Biochemist: The target is an SRPBCC family protein from Actinomycetes: MPSFDGSIRLSATGPLPVEQAWARYTEPRRWSLWSPQIREVDYPGEVVTPGTSGRVSGIGGVVALFTVDAVDHEARTWAWSVRSGPLRLRLEHGVEASGEGSTAWVVVHALWPVAIAYAPVARLALGRLVDT

The starting nanobody, numbered sequentially along its chain, is: EVQLVESGGGLVQPGGSLRLSCAASGFTSLRGYWIGWVRRAPGKGEELVARILPDTGFTYYADSVKGRFTISADISKNTAYLQMNSLRVEDTAVYYCARSILSDILGNPGAIWGQGTLVTVSS

Here is the predicted structure of the unmutated complex.
Amino acid sequence: MPSFDGSIRLSATGPLPVEQAWARYTEPRRWSLWSPQIREVDYPGEVVTPGTSGRVSGIGGVVALFTVDAVDHEARTWAWSVRSGPLRLRLEHGVEASGEGSTAWVVVHALWPVAIAYAPVARLALGRLVDT
Amino acid sequence: EVQLVESGGGLVQPGGSLRLSCAASGFTSLRGYWIGWVRRAPGKGEELVARILPDTGFTYYADSVKGRFTISADISKNTAYLQMNSLRVEDTAVYYCARSILSDILGNPGAIWGQGTLVTVSS
């Protein structure tokens, strides 16, 4: 259910162990392997680090610039800000153990129409993130 | 280490106004973090009053304060503010500032908390 503040929370549970799901989140070189709309990531490090920036190239020539806002490796949460033309998103992510697998979640902050449009892509990506 | 220092609390009559400040210190900026105000009234649980993501201006207000309270932030001063207008007796509480990666401040054990500032609304 969308919120009046333009935020939407999504989650998925799957068999991938939490440590591996966390690596998929925090290592940008892995993003194209589980996020179906990402074709290429241009980022200077191996692990997301607060204050750093990068670029994502997607299907259809879509380009998004991003800044890593924060990372908490102990809690396995992180946040980043993404822009593509006039579109702005703040994304907050986490992953937690669920039995021998994991549950991954995202909170999408954006103008309401943007959040609604992004939700199906985010749902699909989360399912792939926690899948073996 | 990031520390948060609240100020601006005090005693005020119903209908009055107060402005709370939350100054962050340390080597990190408020950019990229939610800054919020949580209050605890006597005998009651914690309530998220308002939060802001300073670099985007995204905000949230509890229904109980909408239209009366305004949250703002000045990244250059590393400070967030809560302007409280049309105060009511039921706004009496200790107000805590918090900094959080996650918008769910109360559900985030990694959030950083200030010491609290008391607001008393009484005639």

Structural biologist: All the structures and binding effects we discuss are computed predictions, not measurements.

Biochemist: The first step changes Phe58 to Tyr in the binder's CDR2. What happens?

Structural biologist: The prediction is about level with the starting design, which remains our reference. Either ring rests against the target's His109, and the added hydroxyl brings no new contact.

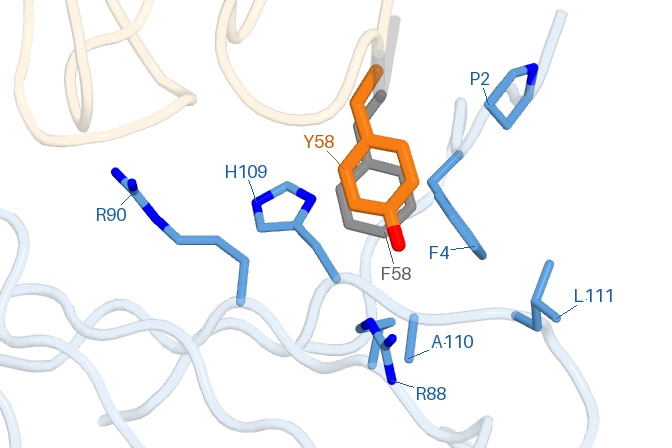
Binder Phe58 to Tyr, with the old side chain gray, the new one orange, and target residues including Phe4 and His109 blue. Each close-up shows one of several predicted models, with close polar atoms joined by dashes; the text counts only contacts that most of the models share.

Biochemist: What about Trp34 to His, in CDR1?

Structural biologist: That is a poorer predicted binder. Tryptophan hydrogen-bonds to the target's Glu92 and lies against its His109. Histidine keeps the bond but loses the packing, so the larger ring seems to matter. A new contact between binder Ile101 and target Trp78 doesn't make up for it.

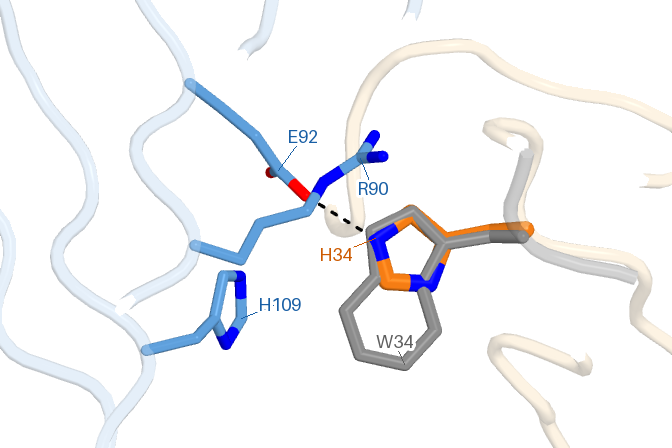
Binder Trp34 to His, with target Arg90, Glu92 and His109.

Biochemist: And Ile101 to Pro, in CDR3?

Structural biologist: It comes out far behind in the prediction, with no reliable placement on the target. Isoleucine sits against target Ala70 and Asp72, and its backbone hydrogen-bonds to Arg90. Proline has less reach and constrains the backbone, which could disturb both interactions.

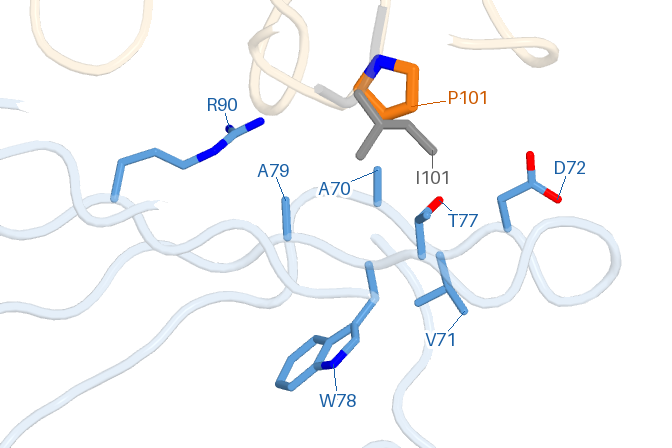
Binder Ile101 to Pro, overlaid on the reference pose, with target Ala70, Asp72 and Arg90.

Biochemist: How does Ser103 to Asn fare, in the same loop?

Structural biologist: It is expected to be a much weaker binder. Serine makes backbone and side-chain hydrogen bonds to target Glu92, and also bonds to His109. Asparagine gives no dependable complex; although polar, it may be too long for that arrangement.

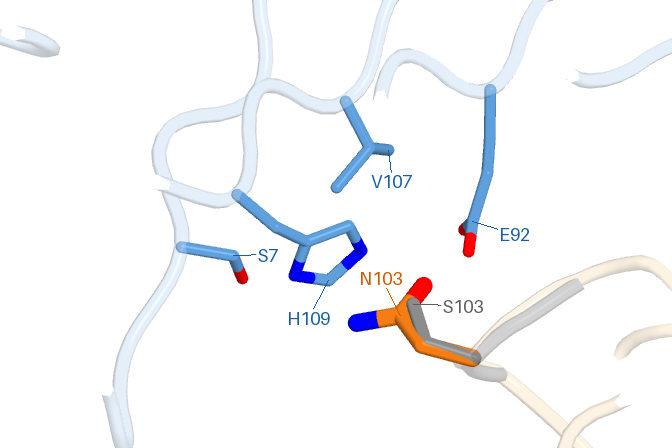
Binder Ser103 to Asn, with target Glu92, Val107 and His109.

Biochemist: What does Leu53 to Tyr do in CDR2?

Structural biologist: It makes a far poorer predicted binder. Leucine lies against the target's Arg90, whose side chain offers a hydrocarbon stretch as well as a charge. A bulky, rigid ring may not fit there, though the variant's position is too uncertain to tell.

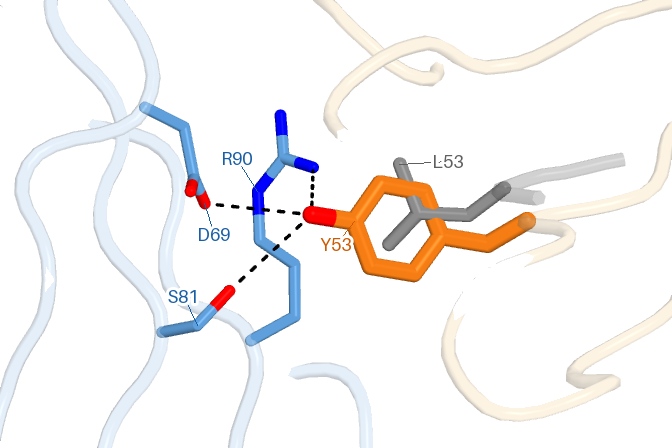
Binder Leu53 to Tyr, with target Asp69, Ser81 and Arg90.

Biochemist: Back in CDR1, what about Trp34 to Leu?

Structural biologist: That falls far behind in the prediction and has no clear binding mode. Leucine offers neither a hydrogen-bond donor for target Glu92 nor a ring for His109. Since histidine keeps the bond and suffers less, I infer that both of tryptophan's roles count.

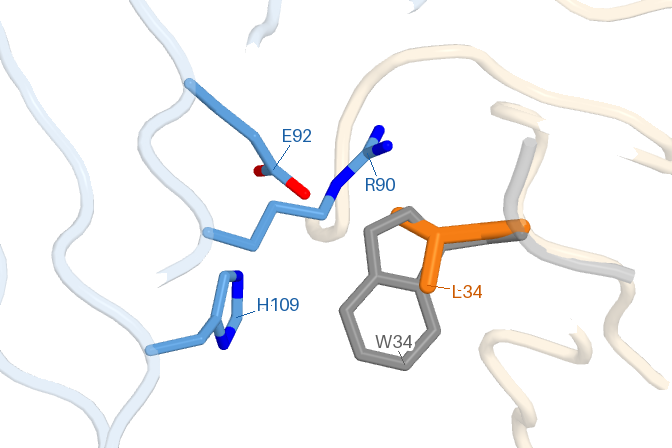
Binder Trp34 to Leu, with target Arg90, Glu92 and His109.

Biochemist: And Asn108 to Asp, in CDR3?

Structural biologist: This is a better predicted binder, and it becomes the reference. Asparagine has no lasting contact with the target, while aspartate just grazes its Thr77. Elsewhere, binder Ile101 gains packing against target Val71 and Trp78. With so little direct contact at position 108, the benefit may be indirect, perhaps through how the loop sits.

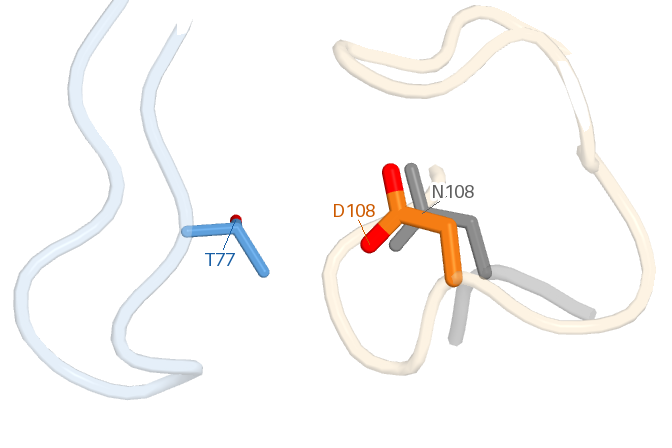
Binder Asn108 to Asp, with target Thr77.

Biochemist: What if the next step changes that Asp108 to Thr?

Structural biologist: Predicted binding is about the same, so Asp108 stays. Threonine makes no consistent target contact. Binder Leu102 gains packing against target Glu92, while Ile101 loses it with target Val71, Asp72 and Trp78. So a negative charge at 108 seems unnecessary, and Ile101's extra contacts don't fully explain the previous gain.

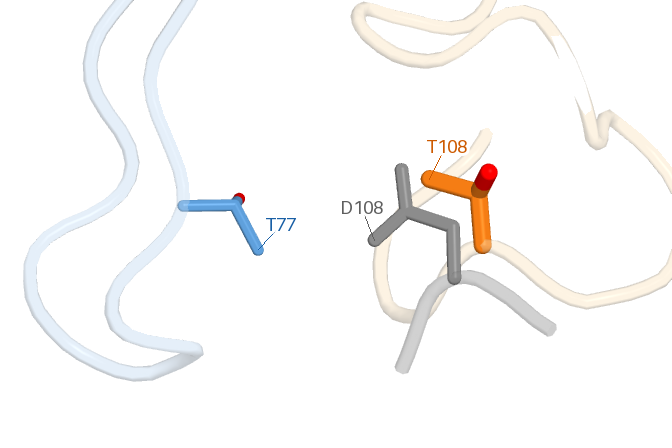
Binder Asp108 to Thr, with target Thr77.

Biochemist: With Asp108 in place, how does Phe58 to Val do?

Structural biologist: We expect a much weaker binder, and no trustworthy complex emerges. Phenylalanine only brushes target His109 in this reference, so its contacts don't account for so large a drop. A small, branched side chain may fail to support CDR2 as a ring does.

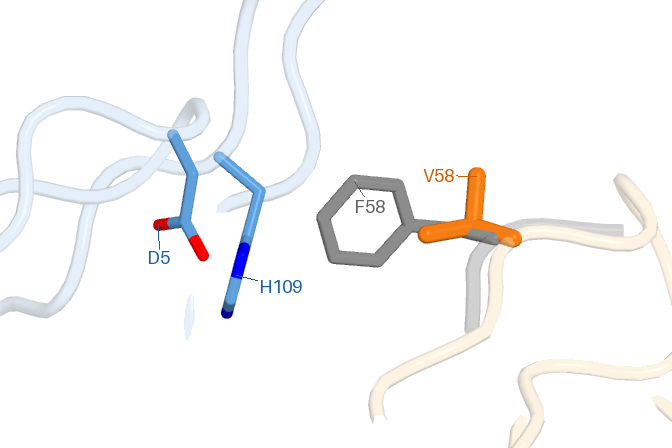
Binder Phe58 to Val, overlaid on the reference pose, with target Asp5 and His109.

Biochemist: What about Ile101 to Asp?

Structural biologist: It is a far poorer predicted binder, without a convincing position on the target. Isoleucine now nestles against target Ala70, Val71, Asp72 and Trp78. Aspartate would put a charge on that largely nonpolar patch, near another acid, which is probably costly.

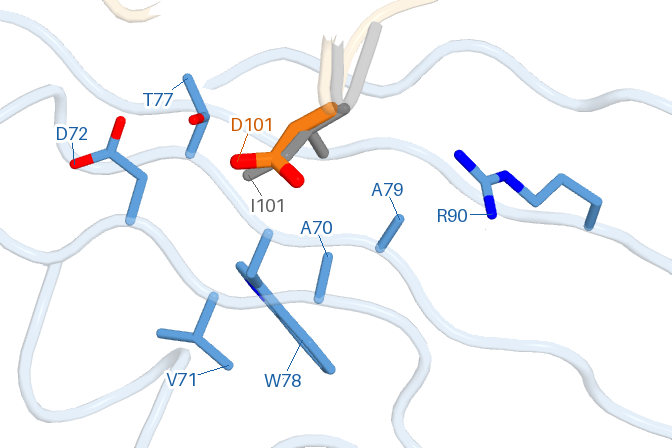
Binder Ile101 to Asp, overlaid on the reference pose, with target Ala70, Val71, Asp72 and Trp78.

Biochemist: Further along CDR3, what comes of Pro109 to Val?

Structural biologist: It comes out behind in the prediction. Both residues only skim the target's Ala75, so the contacts offer no explanation. Proline's rigidity may help hold the loop in shape.

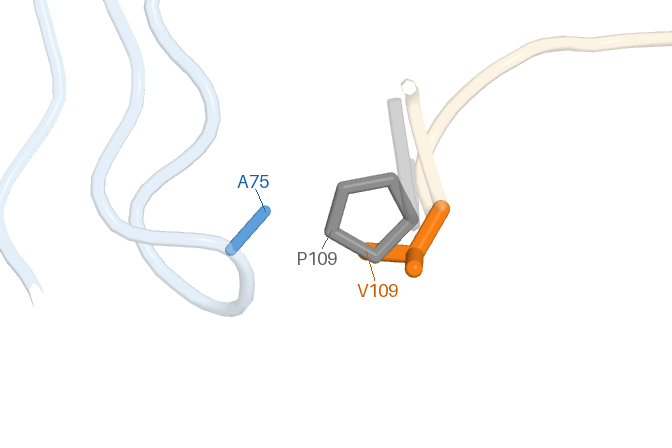
Binder Pro109 to Val, with target Ala75.

Biochemist: And Ile101 to Pro, this time alongside Asp108?

Structural biologist: Again it is expected to be a far weaker binder, and it cannot be placed with confidence. Asp108 doesn't rescue it. Proline presumably still disrupts the packing around target Ala70 and the backbone bond to Arg90.

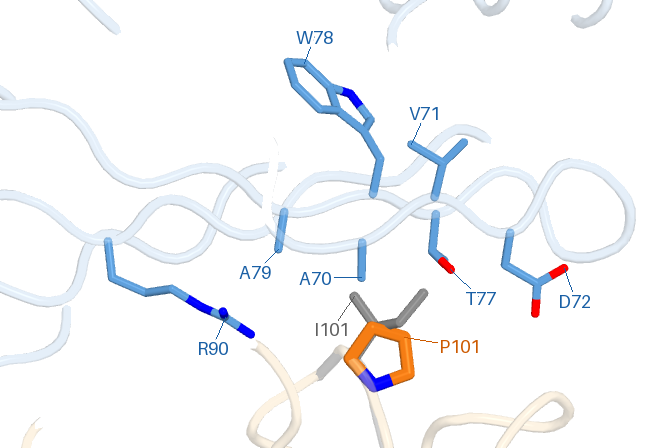
Binder Ile101 to Pro, overlaid on the reference pose, with target Ala70, Trp78 and Arg90.

Biochemist: How about Ser103 to Thr?

Structural biologist: That gives a poorer predicted binder. Threonine preserves the backbone and side-chain bonds to target Glu92 but loses the bond to His109. Its extra methyl may turn the hydroxyl away, while keeping a hydroxyl at all could explain why it costs less than asparagine.

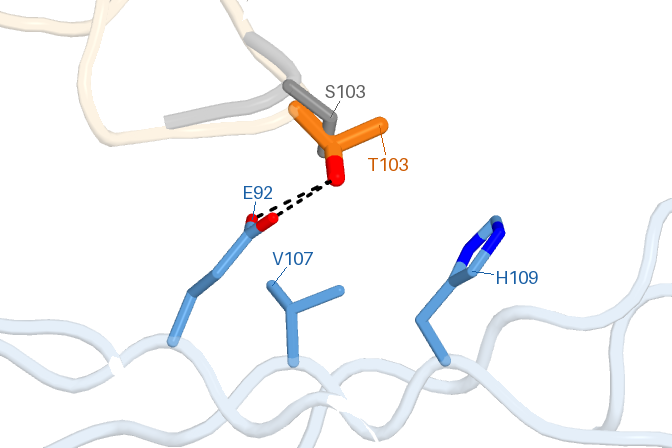
Binder Ser103 to Thr, with target Glu92, Val107 and His109.

Biochemist: Next door, what does Leu102 to Asn do?

Structural biologist: The prediction puts it far behind, with no well-defined complex. Leucine leans on the target's Thr77 and Trp105. Asparagine is similar in size but polar, so the likely problem is the loss of hydrophobic packing there.

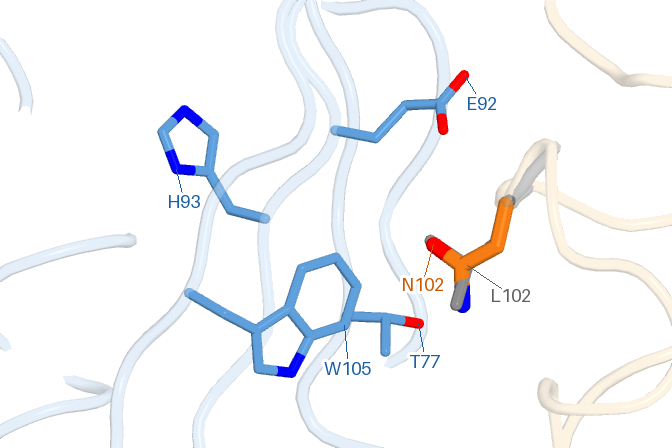
Binder Leu102 to Asn, overlaid on the reference pose, with target Thr77 and Trp105.

Biochemist: And Ile101 to Val?

Structural biologist: It is expected to be a weaker binder. Valine retains the packing against target Ala70 and Trp78 and the backbone bond to Arg90, but no longer reaches Val71 or Asp72. Staying hydrophobic and branched probably makes it milder than proline or aspartate. Those contacts also vanish with Thr108 at no net cost, so the smaller nonpolar surface may matter more than any particular partner.

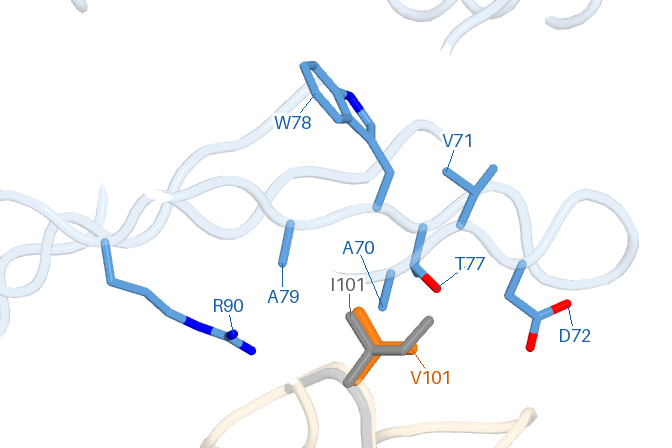
Binder Ile101 to Val, with target Ala70, Val71, Asp72 and Trp78.

Biochemist: In CDR1, what happens with Tyr33 to Arg?

Structural biologist: It comes out far behind in the prediction. Arginine still lies against target Ala70, as tyrosine does, and adds a hydrogen bond to the backbone of Asp69. Meanwhile, binder Ile101 gains target Thr77 but loses Val71, Asp72 and Trp78. The contacts alone don't explain the size of the drop; the tyrosine ring may brace the interface in a way a flexible, charged chain cannot.

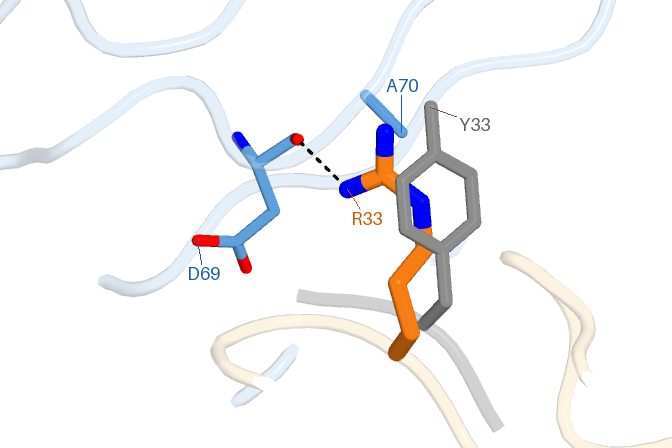
Binder Tyr33 to Arg, with target Asp69 and Ala70.

Biochemist: What about Ser103 to Pro?

Structural biologist: That is a much poorer predicted binder, and its placement is unresolved. Proline has neither serine's hydroxyl nor its backbone NH, so it probably cannot sustain the hydrogen bonds to target Glu92 and His109.

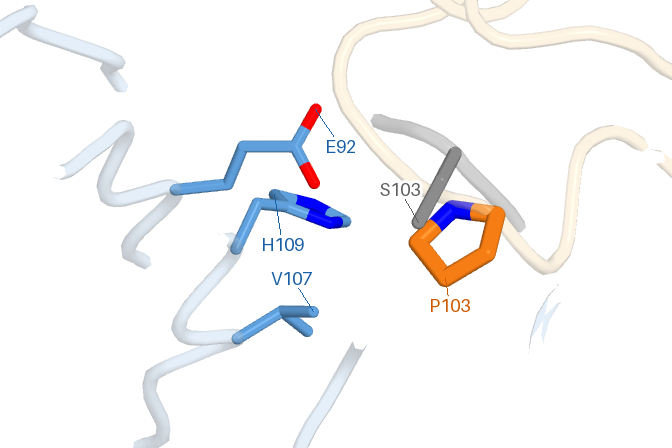
Binder Ser103 to Pro, with target Glu92, Val107 and His109.

Biochemist: And Phe58 to Tyr, now alongside Asp108?

Structural biologist: It comes out ahead in the prediction and becomes the reference. Where phenylalanine only brushes target His109, tyrosine settles against both His109 and Phe4, which plausibly explains the gain. The same change is neutral with Asn108, so its value appears to depend on a residue in another loop.

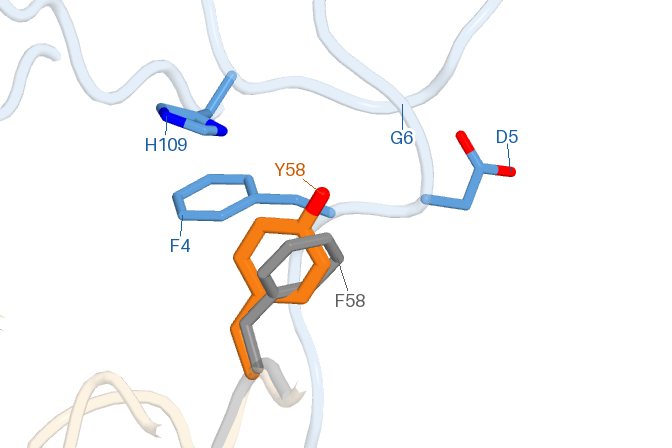
Binder Phe58 to Tyr, with target Phe4, Asp5, Gly6 and His109.

Biochemist: Which design is best overall?

Structural biologist: The one carrying Asn108 to Asp and Phe58 to Tyr. It is a far better predicted binder than the starting design, with a confidently modelled interface. Its sequence is: EVQLVESGGGLVQPGGSLRLSCAASGFTSLRGYWIGWVRRAPGKGEELVARILPDTGYTYYADSVKGRFTISADISKNTAYLQMNSLRVEDTAVYYCARSILSDILGDPGAIWGQGTLVTVSS

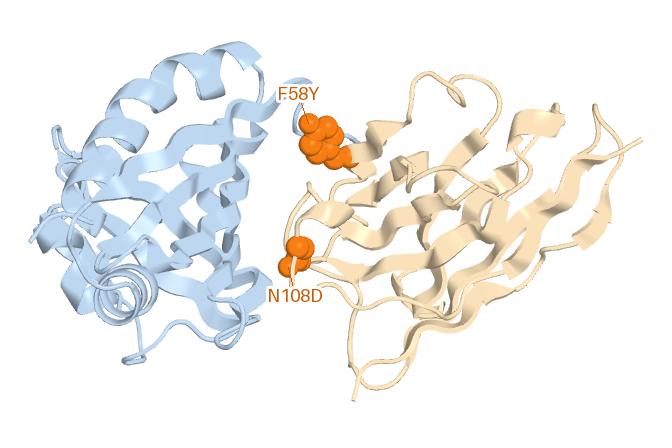
The whole final complex, with the target pale blue, the binder pale orange, and the binder's Tyr58 and Asp108 side chains as orange spheres.

Biochemist: So what does this target want from a binder?

Structural biologist: The predictions favor hydrophobic packing on the target's strands, beside closely fitted hydrogen bonds. In CDR3, that means isoleucine at 101, which in the final design covers target Ala70, Val71, Asp72, Trp78 and Ala79, and leucine at 102, against Thr77 and Trp105. Position 103 does best with serine's small hydroxyl, bonding to target Glu92 and His109. The backbones of binder Gly32 and Ile101 hold target Arg90.

In the other loops, they favor aromatic rings: Tyr33 on target Ala70, Trp34 on target Glu92 and His109, and Tyr58, in the presence of Asp108, on target Phe4 and His109. Binder Leu53 suits target Arg90. Binder Asp55 remains near the like charge of target Asp69, but no step tests it.

They argue against proline at 101 or 103, shortening or charging 101, a polar replacement at 102, and extra bulk at 53 or 103. They also disfavor giving up the large rings at 33, 34 and 58, or the proline at 109. A change that looks neutral can be worth revisiting once another part of the binder has changed.